# Designing a minibinder against a nuclear transport factor 2 family protein

The target is a nuclear transport factor 2 family protein from Oscillospiraceae, or possibly one domain of it: MHDILLAREKQFFVRVYTSDRSWLETVLHRDFLECGSSGRLFGREDTIQSLLALTGDRDITIYNYRCSALGPGCWLVNYMTGMGEDWYYRTSIWVGQAAPQLRFHQASRLVKRGMPTTY

The starting design is a 73-residue minibinder: MRVELTPEEAIALAAYTVLYLYDQGLIDASPEQRRRLRRLLREFGPRPRVAVLAELARDFGRRFAAAARRRES

Predicted complex (target, then binder):
Amino acid sequence: MHDILLAREKQFFVRVYTSDRSWLETVLHRDFLECGSSGRLFGREDTIQSLLALTGDRDITIYNYRCSALGPGCWLVNYMTGMGEDWYYRTSIWVGQAAPQLRFHQASRLVKRGMPTTY
Amino acid sequence: MRVELTPEEAIALAAYTVLYLYDQGLIDASPEQRRRLRRLLREFGPRPRVAVLAELARDFGRRFAAAARRRES
Repeated sequence: MHDILLAREKQFFVRVYTSDRSWLETVLHRDFLECGSSGRLFGREDTIQSLLALTGDRDITIYNYRCSALGPGCWLVNYMTGMGEDWYYRTSIWVGQAAPQLRFHQASRLVKRGMPTTY
Repeated sequence: MRVELTPEEAIALAAYTVLYLYDQGLIDASPEQRRRLRRLLREFGPRPRVAVLAELARDFGRRFAAAARRRES
């Protein structure tokens, strides 16, 4: 499950997947909720429309990825994305054993103190 | 993990963990974002399991804070 959900998280940054409504309907739970960095909540359809409106890939690398089983068919995913001083903490809840679907996503801006040390 | 969570309890845990990281000064979160996270915690965090969710959130938050000093891809 660890590698499967890592691949799913990466796919959400790639326009080949996010421009495909059928793919989005497959991977997004019907009760999906996203809380973006602005504090706005998006439901499943709002999120689909927002992703379909993207015009390009987001060149994003996932760092410090962790996948934790919380119960049967329930996983917590945590990771960071960023470059330079523009970093985000991201967390997701995935549900379903055979075909996991994204139930919740939250992104929060990391402050300098929370960013990985660069050299 | 010894404790099994429902998907709703997992959302409450995720929200609690974000609020913990904010309280520790590691993330930025707007007043609106914090208000929405607190609503999710109240809506999905059942009272009998509040102490367990709080302990788990602090544990996940501490592990994130420790790992944040190292960049691992």

The site lies mostly on the target's beta strands, where nonpolar and aromatic residues such as L70, M80, Y89, I93 and F104 sit among arginines and accessible backbone groups. The binder meets this surface with three helices, its N-terminal tail and the loop after helix 1. All structures and binding effects here are predicted by computation, not measured in a laboratory. Mutations are always in the binder.

## 1. E to R at position 8

Binder E8, in helix 1, grazes target R103. What does reversing its charge do?

Result: Predicted affinity is much lower. The arginine finds no lasting partner, and binder V18 loses contact with target Y89, although binder R36 gains a hydrogen bond to the backbone of target G39. Replacing attraction to target R103 with repulsion may be the cause.

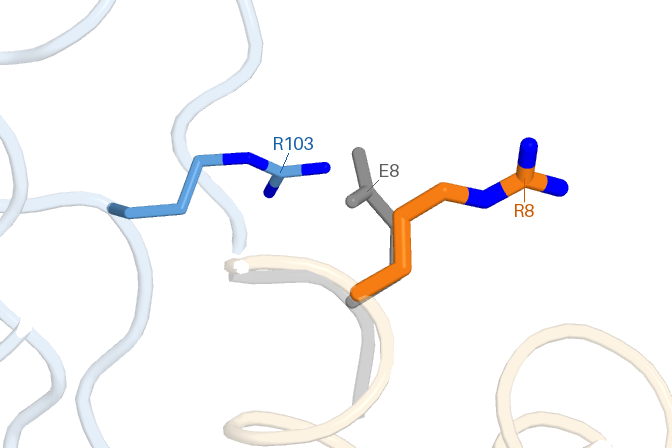
E to R at position 8 near target R103, with the old side chain gray, the new one orange and the target blue. Throughout, dashed lines are the polar contacts of just the one model drawn; some don't hold up in repeat predictions, and the text doesn't count them.

## 2. F to M at position 60

Binder F60, in helix 3, rests against target S68 and L76. Can flexible methionine stand in for the ring?

Result: The calculation strongly disfavors this candidate. Methionine keeps target L76 but loses S68, suggesting that a broad ring covers this patch better than a slender chain.

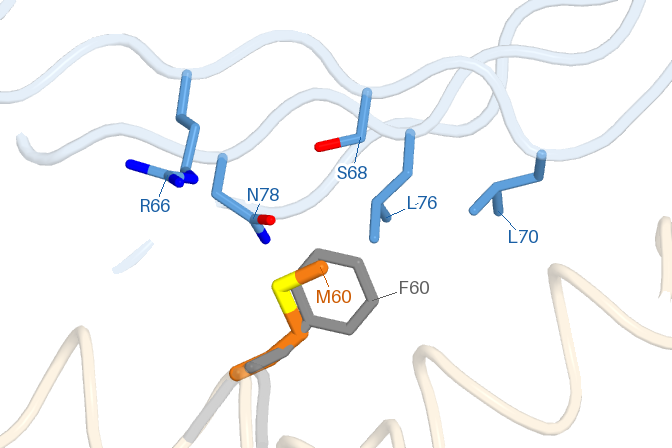
F to M at position 60, with target R66, S68, L70, L76 and N78.

## 3. P to G at position 7

Binder P7 begins helix 1 and touches target V95. How does glycine fare here?

Result: It is predicted to be very damaging. The binder cannot be placed reliably, so its new contacts are unknown. Glycine lacks both the nonpolar ring and the rigidity of proline, and either could matter.

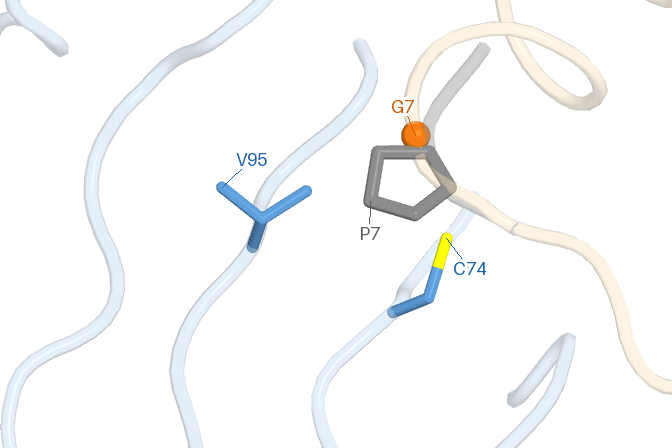
P to G at position 7, with target C74 and V95.

## 4. F to E at position 64

Binder F64, in helix 3, nestles among target M80, Y89 and L110, with target R66 nearby. Does a negative charge suit this spot?

Result: Predicted affinity is lower. Glutamate forms a salt bridge with target R66 but gives up the ring's contacts. The bridge and some gains elsewhere apparently fail to repay the lost hydrophobic packing.

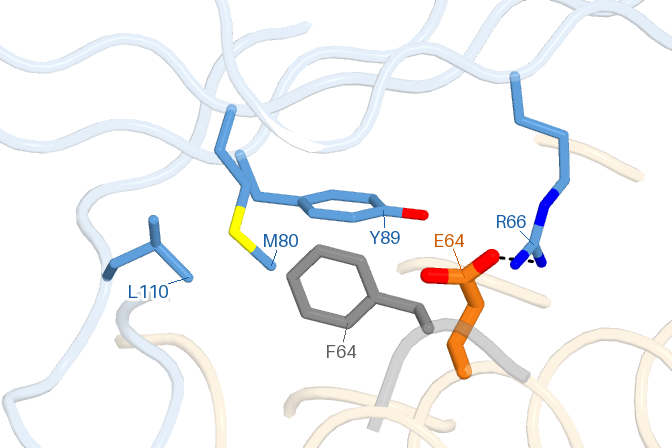
F to E at position 64, with target R66, M80, Y89 and L110.

## 5. T to L at position 6

Binder T6, just before helix 1, has only glancing contact with target C74. What happens with a larger, nonpolar residue?

Result: The mutation is strongly disfavored by the calculation. Leucine makes no consistent target contact, so the interface explains little. Threonine often caps the start of a helix, and that support may be lost.

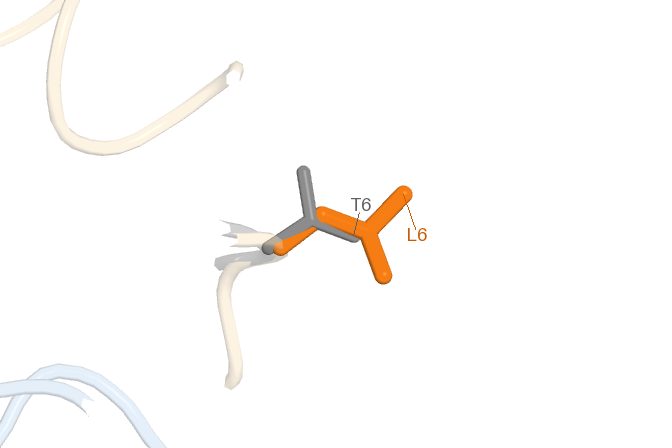
T to L at position 6, with no target residue near enough to show.

## 6. A to E at position 67

Binder A67, in helix 3, brushes target N64. Is a longer, acidic side chain useful here?

Result: Predicted affinity falls sharply. The new residue makes a backbone hydrogen bond to target N64 and a salt bridge with target R66, gains that leave the fall unexplained. Added polar contacts do not guarantee a better candidate.

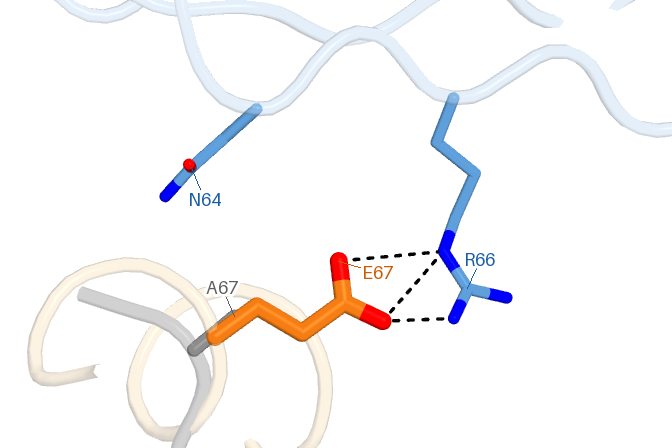
A to E at position 67, with target N64 and R66.

## 7. E to Q at position 8

Binder E8 lies at the edge of target R103. What if it keeps its shape but becomes neutral?

Result: This is predicted to be highly damaging. Glutamine holds no regular contact with the target. Since both arginine and glutamine fare badly, losing the negative charge is a likelier explanation than repulsion alone.

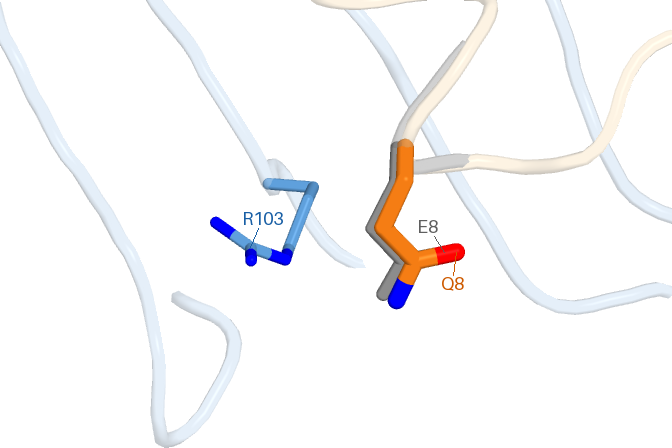
E to Q at position 8, with target R103.

## 8. R to Q at position 69

Binder R69, in helix 3, has no persistent partner on the target. Does its charge matter?

Result: The mutation is predicted to be tolerated, but brings no clear gain and is not kept. Glutamine also stays free of the target, which probably explains the indifference. Binder R36 gains contacts with target G39 and R40 without evident benefit.

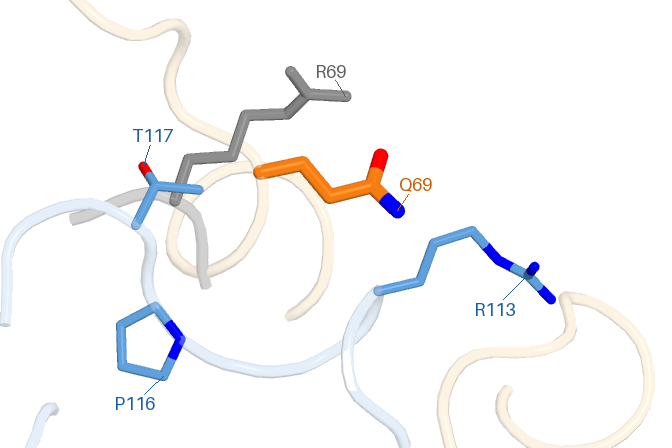
R to Q at position 69, with target R113, P116 and T117.

## 9. M to I at position 1

Binder M1, at the tip of the tail, leans on target L70. How does a branched hydrophobic residue compare?

Result: Predicted affinity is far lower. Isoleucine does not settle against the target, perhaps because it lacks methionine's reach and flexibility.

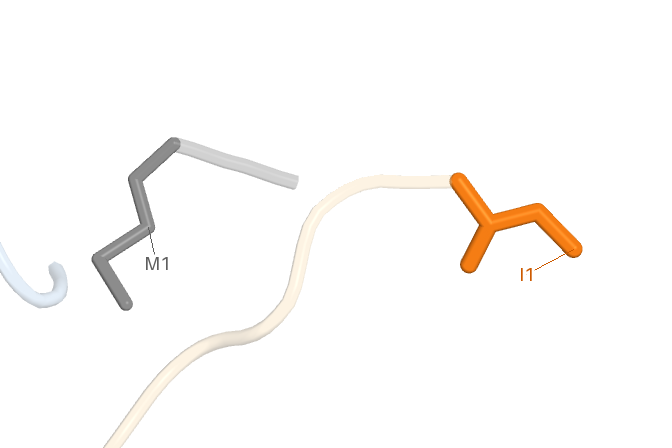
M to I at position 1, with the old binder overlaid on the new pose and no target residue near enough to show.

## 10. Q to K at position 33

Binder Q33, in helix 2, hydrogen-bonds to the backbone of target G36 and A107 and touches target S37 and G39. What does lysine do in this polar niche?

Result: It is predicted to be advantageous, and this candidate replaces the starting design as the best design so far. Lysine keeps the backbone bonds and the contact with target G39, loses target S37, and adds a hydrogen bond to target S108. Its charged amino group probably suits this cluster of oxygen atoms.

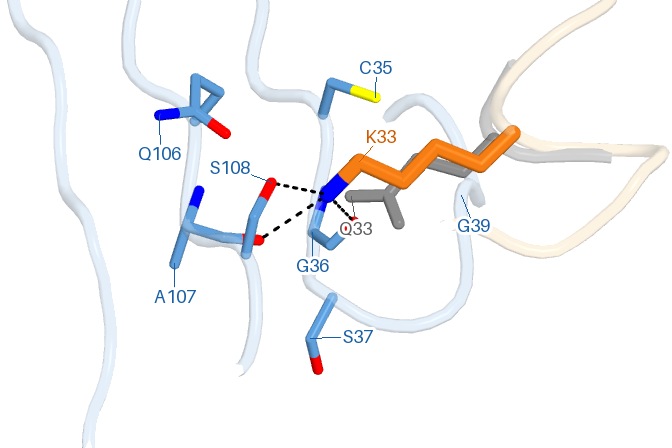
Q to K at position 33, with target residues including G36, G39, A107 and S108.

## 11. Q to E at position 24

In the binder now carrying K33, Q24 of helix 1 only just reaches target R113. Does offering an opposite charge change anything?

Result: Predicted affinity is about the same, and the mutation is set aside. Glutamate forms no stable contact, and binder R71 loses target Y63. The charges may be too exposed or mobile to pair.

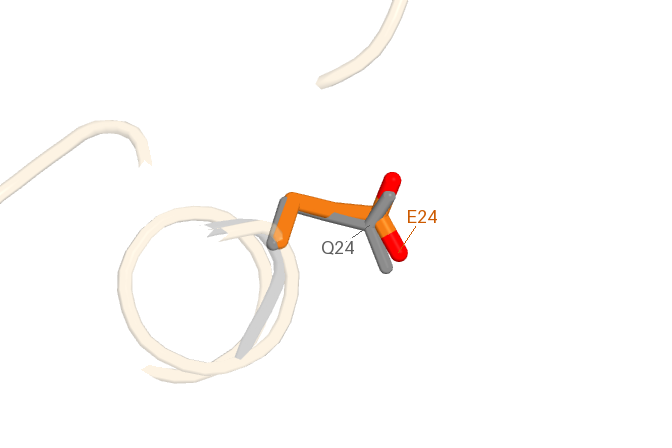
Q to E at position 24, with no target residue near enough to show.

## 12. V to R at position 18

Binder V18, in helix 1, sits against target Y89 and Q106. How does a long, positive side chain fare?

Result: The calculation disfavors it. Arginine hydrogen-bonds to target S108 and the backbone of target G36, S37 and A107, but leaves target Y89. Meanwhile binder K33 loses target G36 and G39, so the two positive residues appear to compete for one niche.

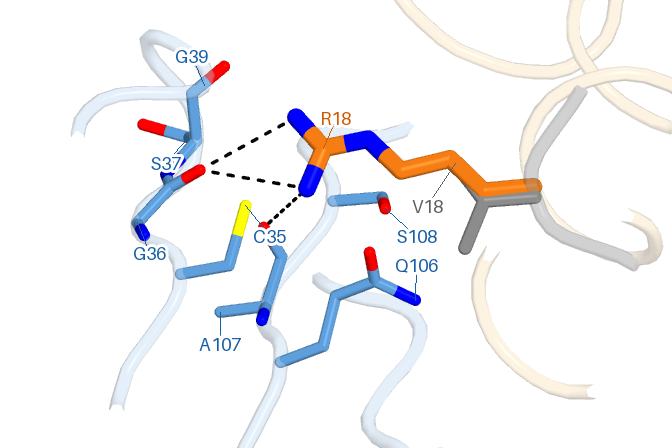
V to R at position 18, with target residues including G36, S37, Q106, A107 and S108.

## 13. L to A at position 21

Binder L21, in helix 1, presses on target Y89. What follows from trimming it to a methyl group?

Result: The mutation is predicted to be damaging. Alanine scarcely reaches the ring. Binder A14 and I27 gain nonpolar contacts, but these seem not to replace leucine's coverage of target Y89.

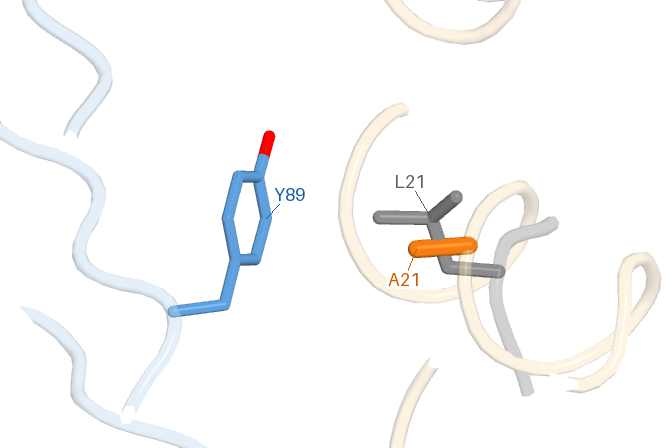
L to A at position 21, with target Y89.

## 14. A to K at position 10

Binder A10, in helix 1, lies against target I93. Is lysine a match for this position?

Result: It is heavily disfavored by the calculation, which yields no trustworthy binding arrangement. Plausibly, a long, charged side chain cannot fit where the helix runs close to a nonpolar surface.

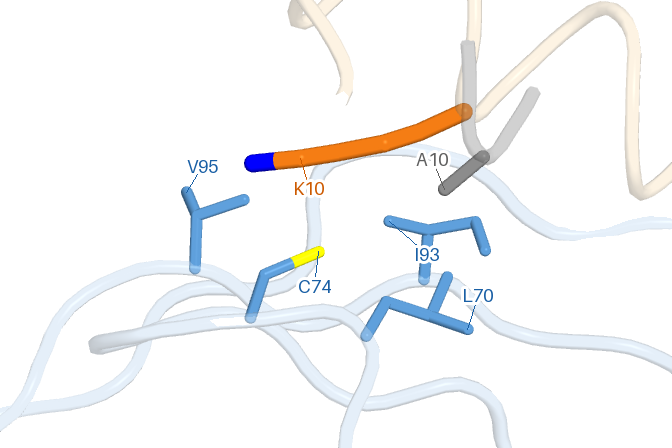
A to K at position 10, with target L70, C74, I93 and V95.

## 15. E to Q at position 72

Binder E72, near the end of helix 3, lightly touches target M115. What does exchanging its acid for an amide do?

Result: Predicted affinity is higher, and Q72 joins K33 in the best design so far. Glutamine hydrogen-bonds to the backbone of target V111, while binder R71 gains contact with target W87. An amide can donate a hydrogen bond where a carboxylate cannot, which may help anchor the helix end.

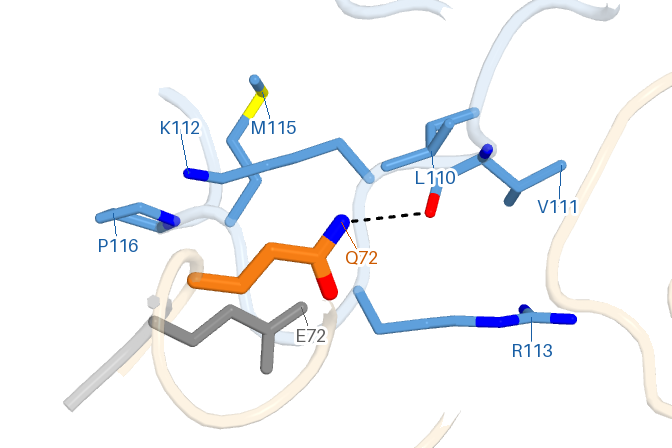
E to Q at position 72, with target residues including V111, R113 and M115.

## 16. D to E at position 28

Binder D28, in the loop after helix 1, pairs backbone to backbone with target R109. Does a longer acid make a difference?

Result: It is predicted to be tolerated, with no clear advantage, so D28 stays. Glutamate keeps the backbone bond and adds contact with target R109 and V111, while binder R71 loses its hydrogen bond to target N64. The backbone pairing, which either residue supplies, may be what counts.

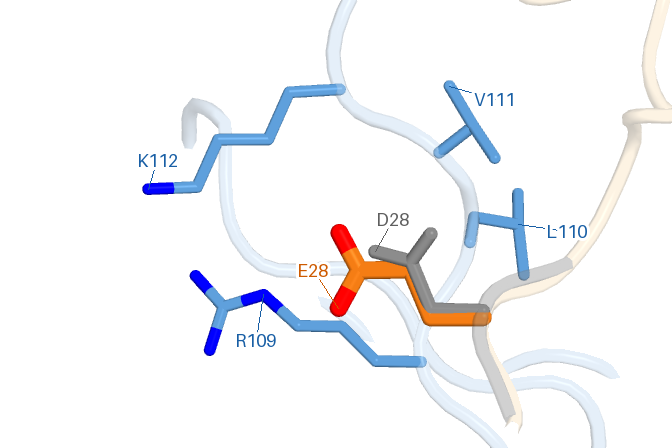
D to E at position 28, with target R109, L110, V111 and K112.

## 17. L to K at position 5

Binder L5, in the tail, rests on target L70, and their backbones share a hydrogen bond. Can lysine play the same part?

Result: Predicted affinity drops steeply. Lysine preserves these interactions, so the local contacts do not explain the drop. Farther away, binder L40 loses target L33, and binder R71 loses its bond to target N64. A charge may be costly beside the nonpolar target L70.

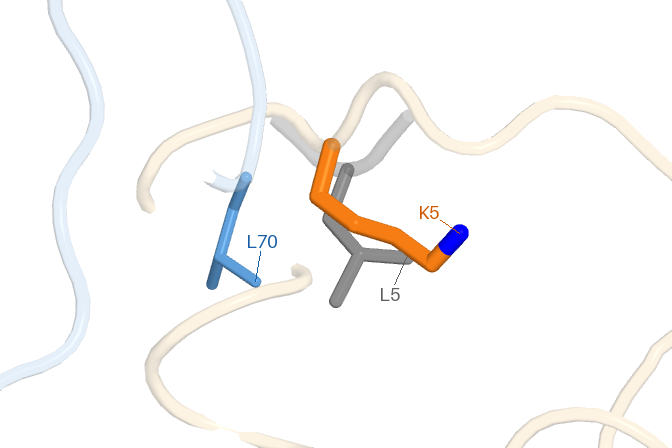
L to K at position 5, with target L70.

## 18. L to W at position 40

Binder L40, in helix 2, meets target L33 and F104. What does a bulkier hydrophobic residue bring?

Result: This candidate is disfavored by the calculation. Tryptophan keeps those neighbors and adds target L41, while binder R71 again loses its bond to target N64. That loss is tolerated in candidate 16, so crowding by the large ring may be the better explanation.

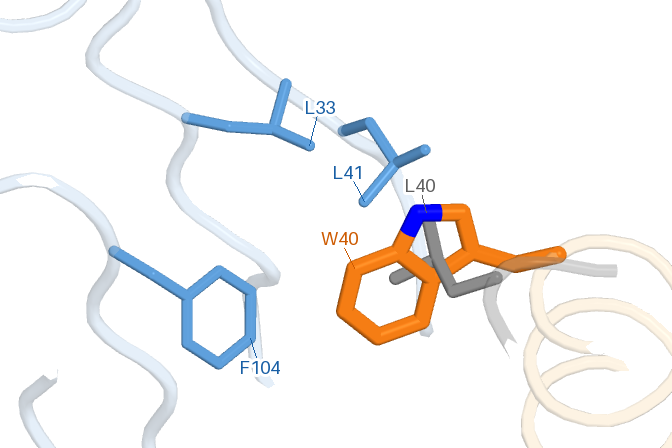
L to W at position 40, with target L33, L41 and F104.

## 19. F to M at position 64

Binder F64 spans target M80, Y89 and L110. How does a replacement fare if it remains hydrophobic?

Result: Methionine is predicted to be severely damaging. It retains target M80 and Y89 but misses L110, and binder R71 loses target M80. Together with the glutamate candidate, this suggests that the ring's shape matters, though the contacts do not explain why methionine's setback is larger.

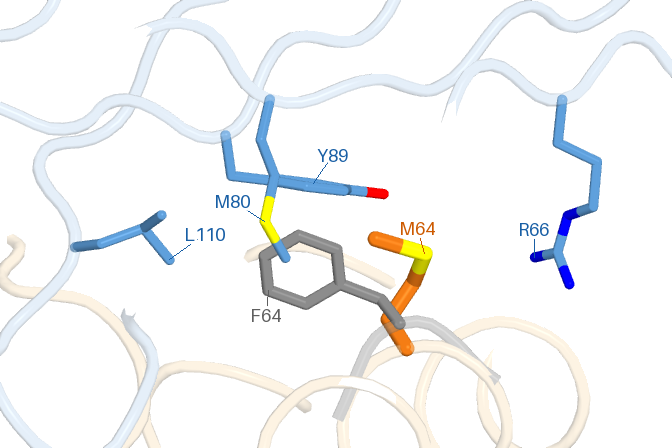
F to M at position 64, with target R66, M80, Y89 and L110.

## The final design and what the target wants

The best design overall is candidate 15, which carries Q to K at position 33 and E to Q at position 72: MRVELTPEEAIALAAYTVLYLYDQGLIDASPEKRRRLRRLLREFGPRPRVAVLAELARDFGRRFAAAARRRQS

The calculation strongly favors it over the starting design and models its interface with confidence.

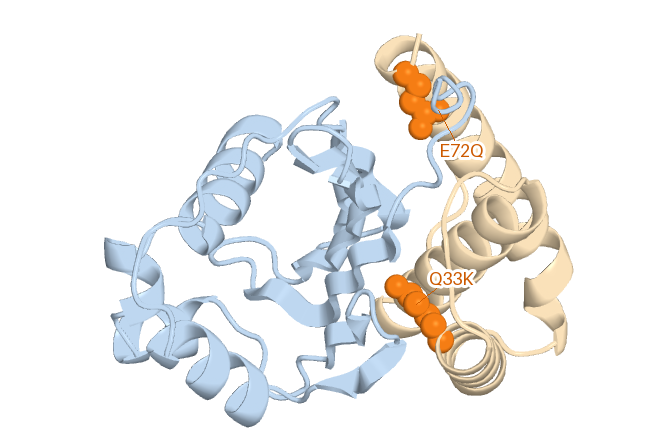
The final complex, with the target pale blue, the binder pale orange and the side chains that differ from the start as orange spheres.

The predictions favor closely fitted hydrophobic side chains over the target's strands. On the binder, that means aromatic rings at positions 60 and 64, valine at 18 and leucine at 21 against target Y89, leucine at 40 against target L33 and F104, and a small residue at 10 against target I93. They also favor preserving the binder's N-terminal region: M1 and L5 beside target L70, T6 and P7 at the helix start, and an acid at position 8.

The predicted gains come from hydrogen-bond donors: binder K33 at target G36, A107 and S108, and binder Q72 at the backbone of target V111. Backbone pairing through binder positions 5, 26 and 28 also supports the modelled interface, while positions 24, 28 and 69 accept the polar replacements tried.

The predictions argue against shrinking, enlarging or charging the fitted hydrophobic residues, sending a second positive side chain into the niche of binder K33, or placing glutamate at binder position 64 or 67 to pair with target R66.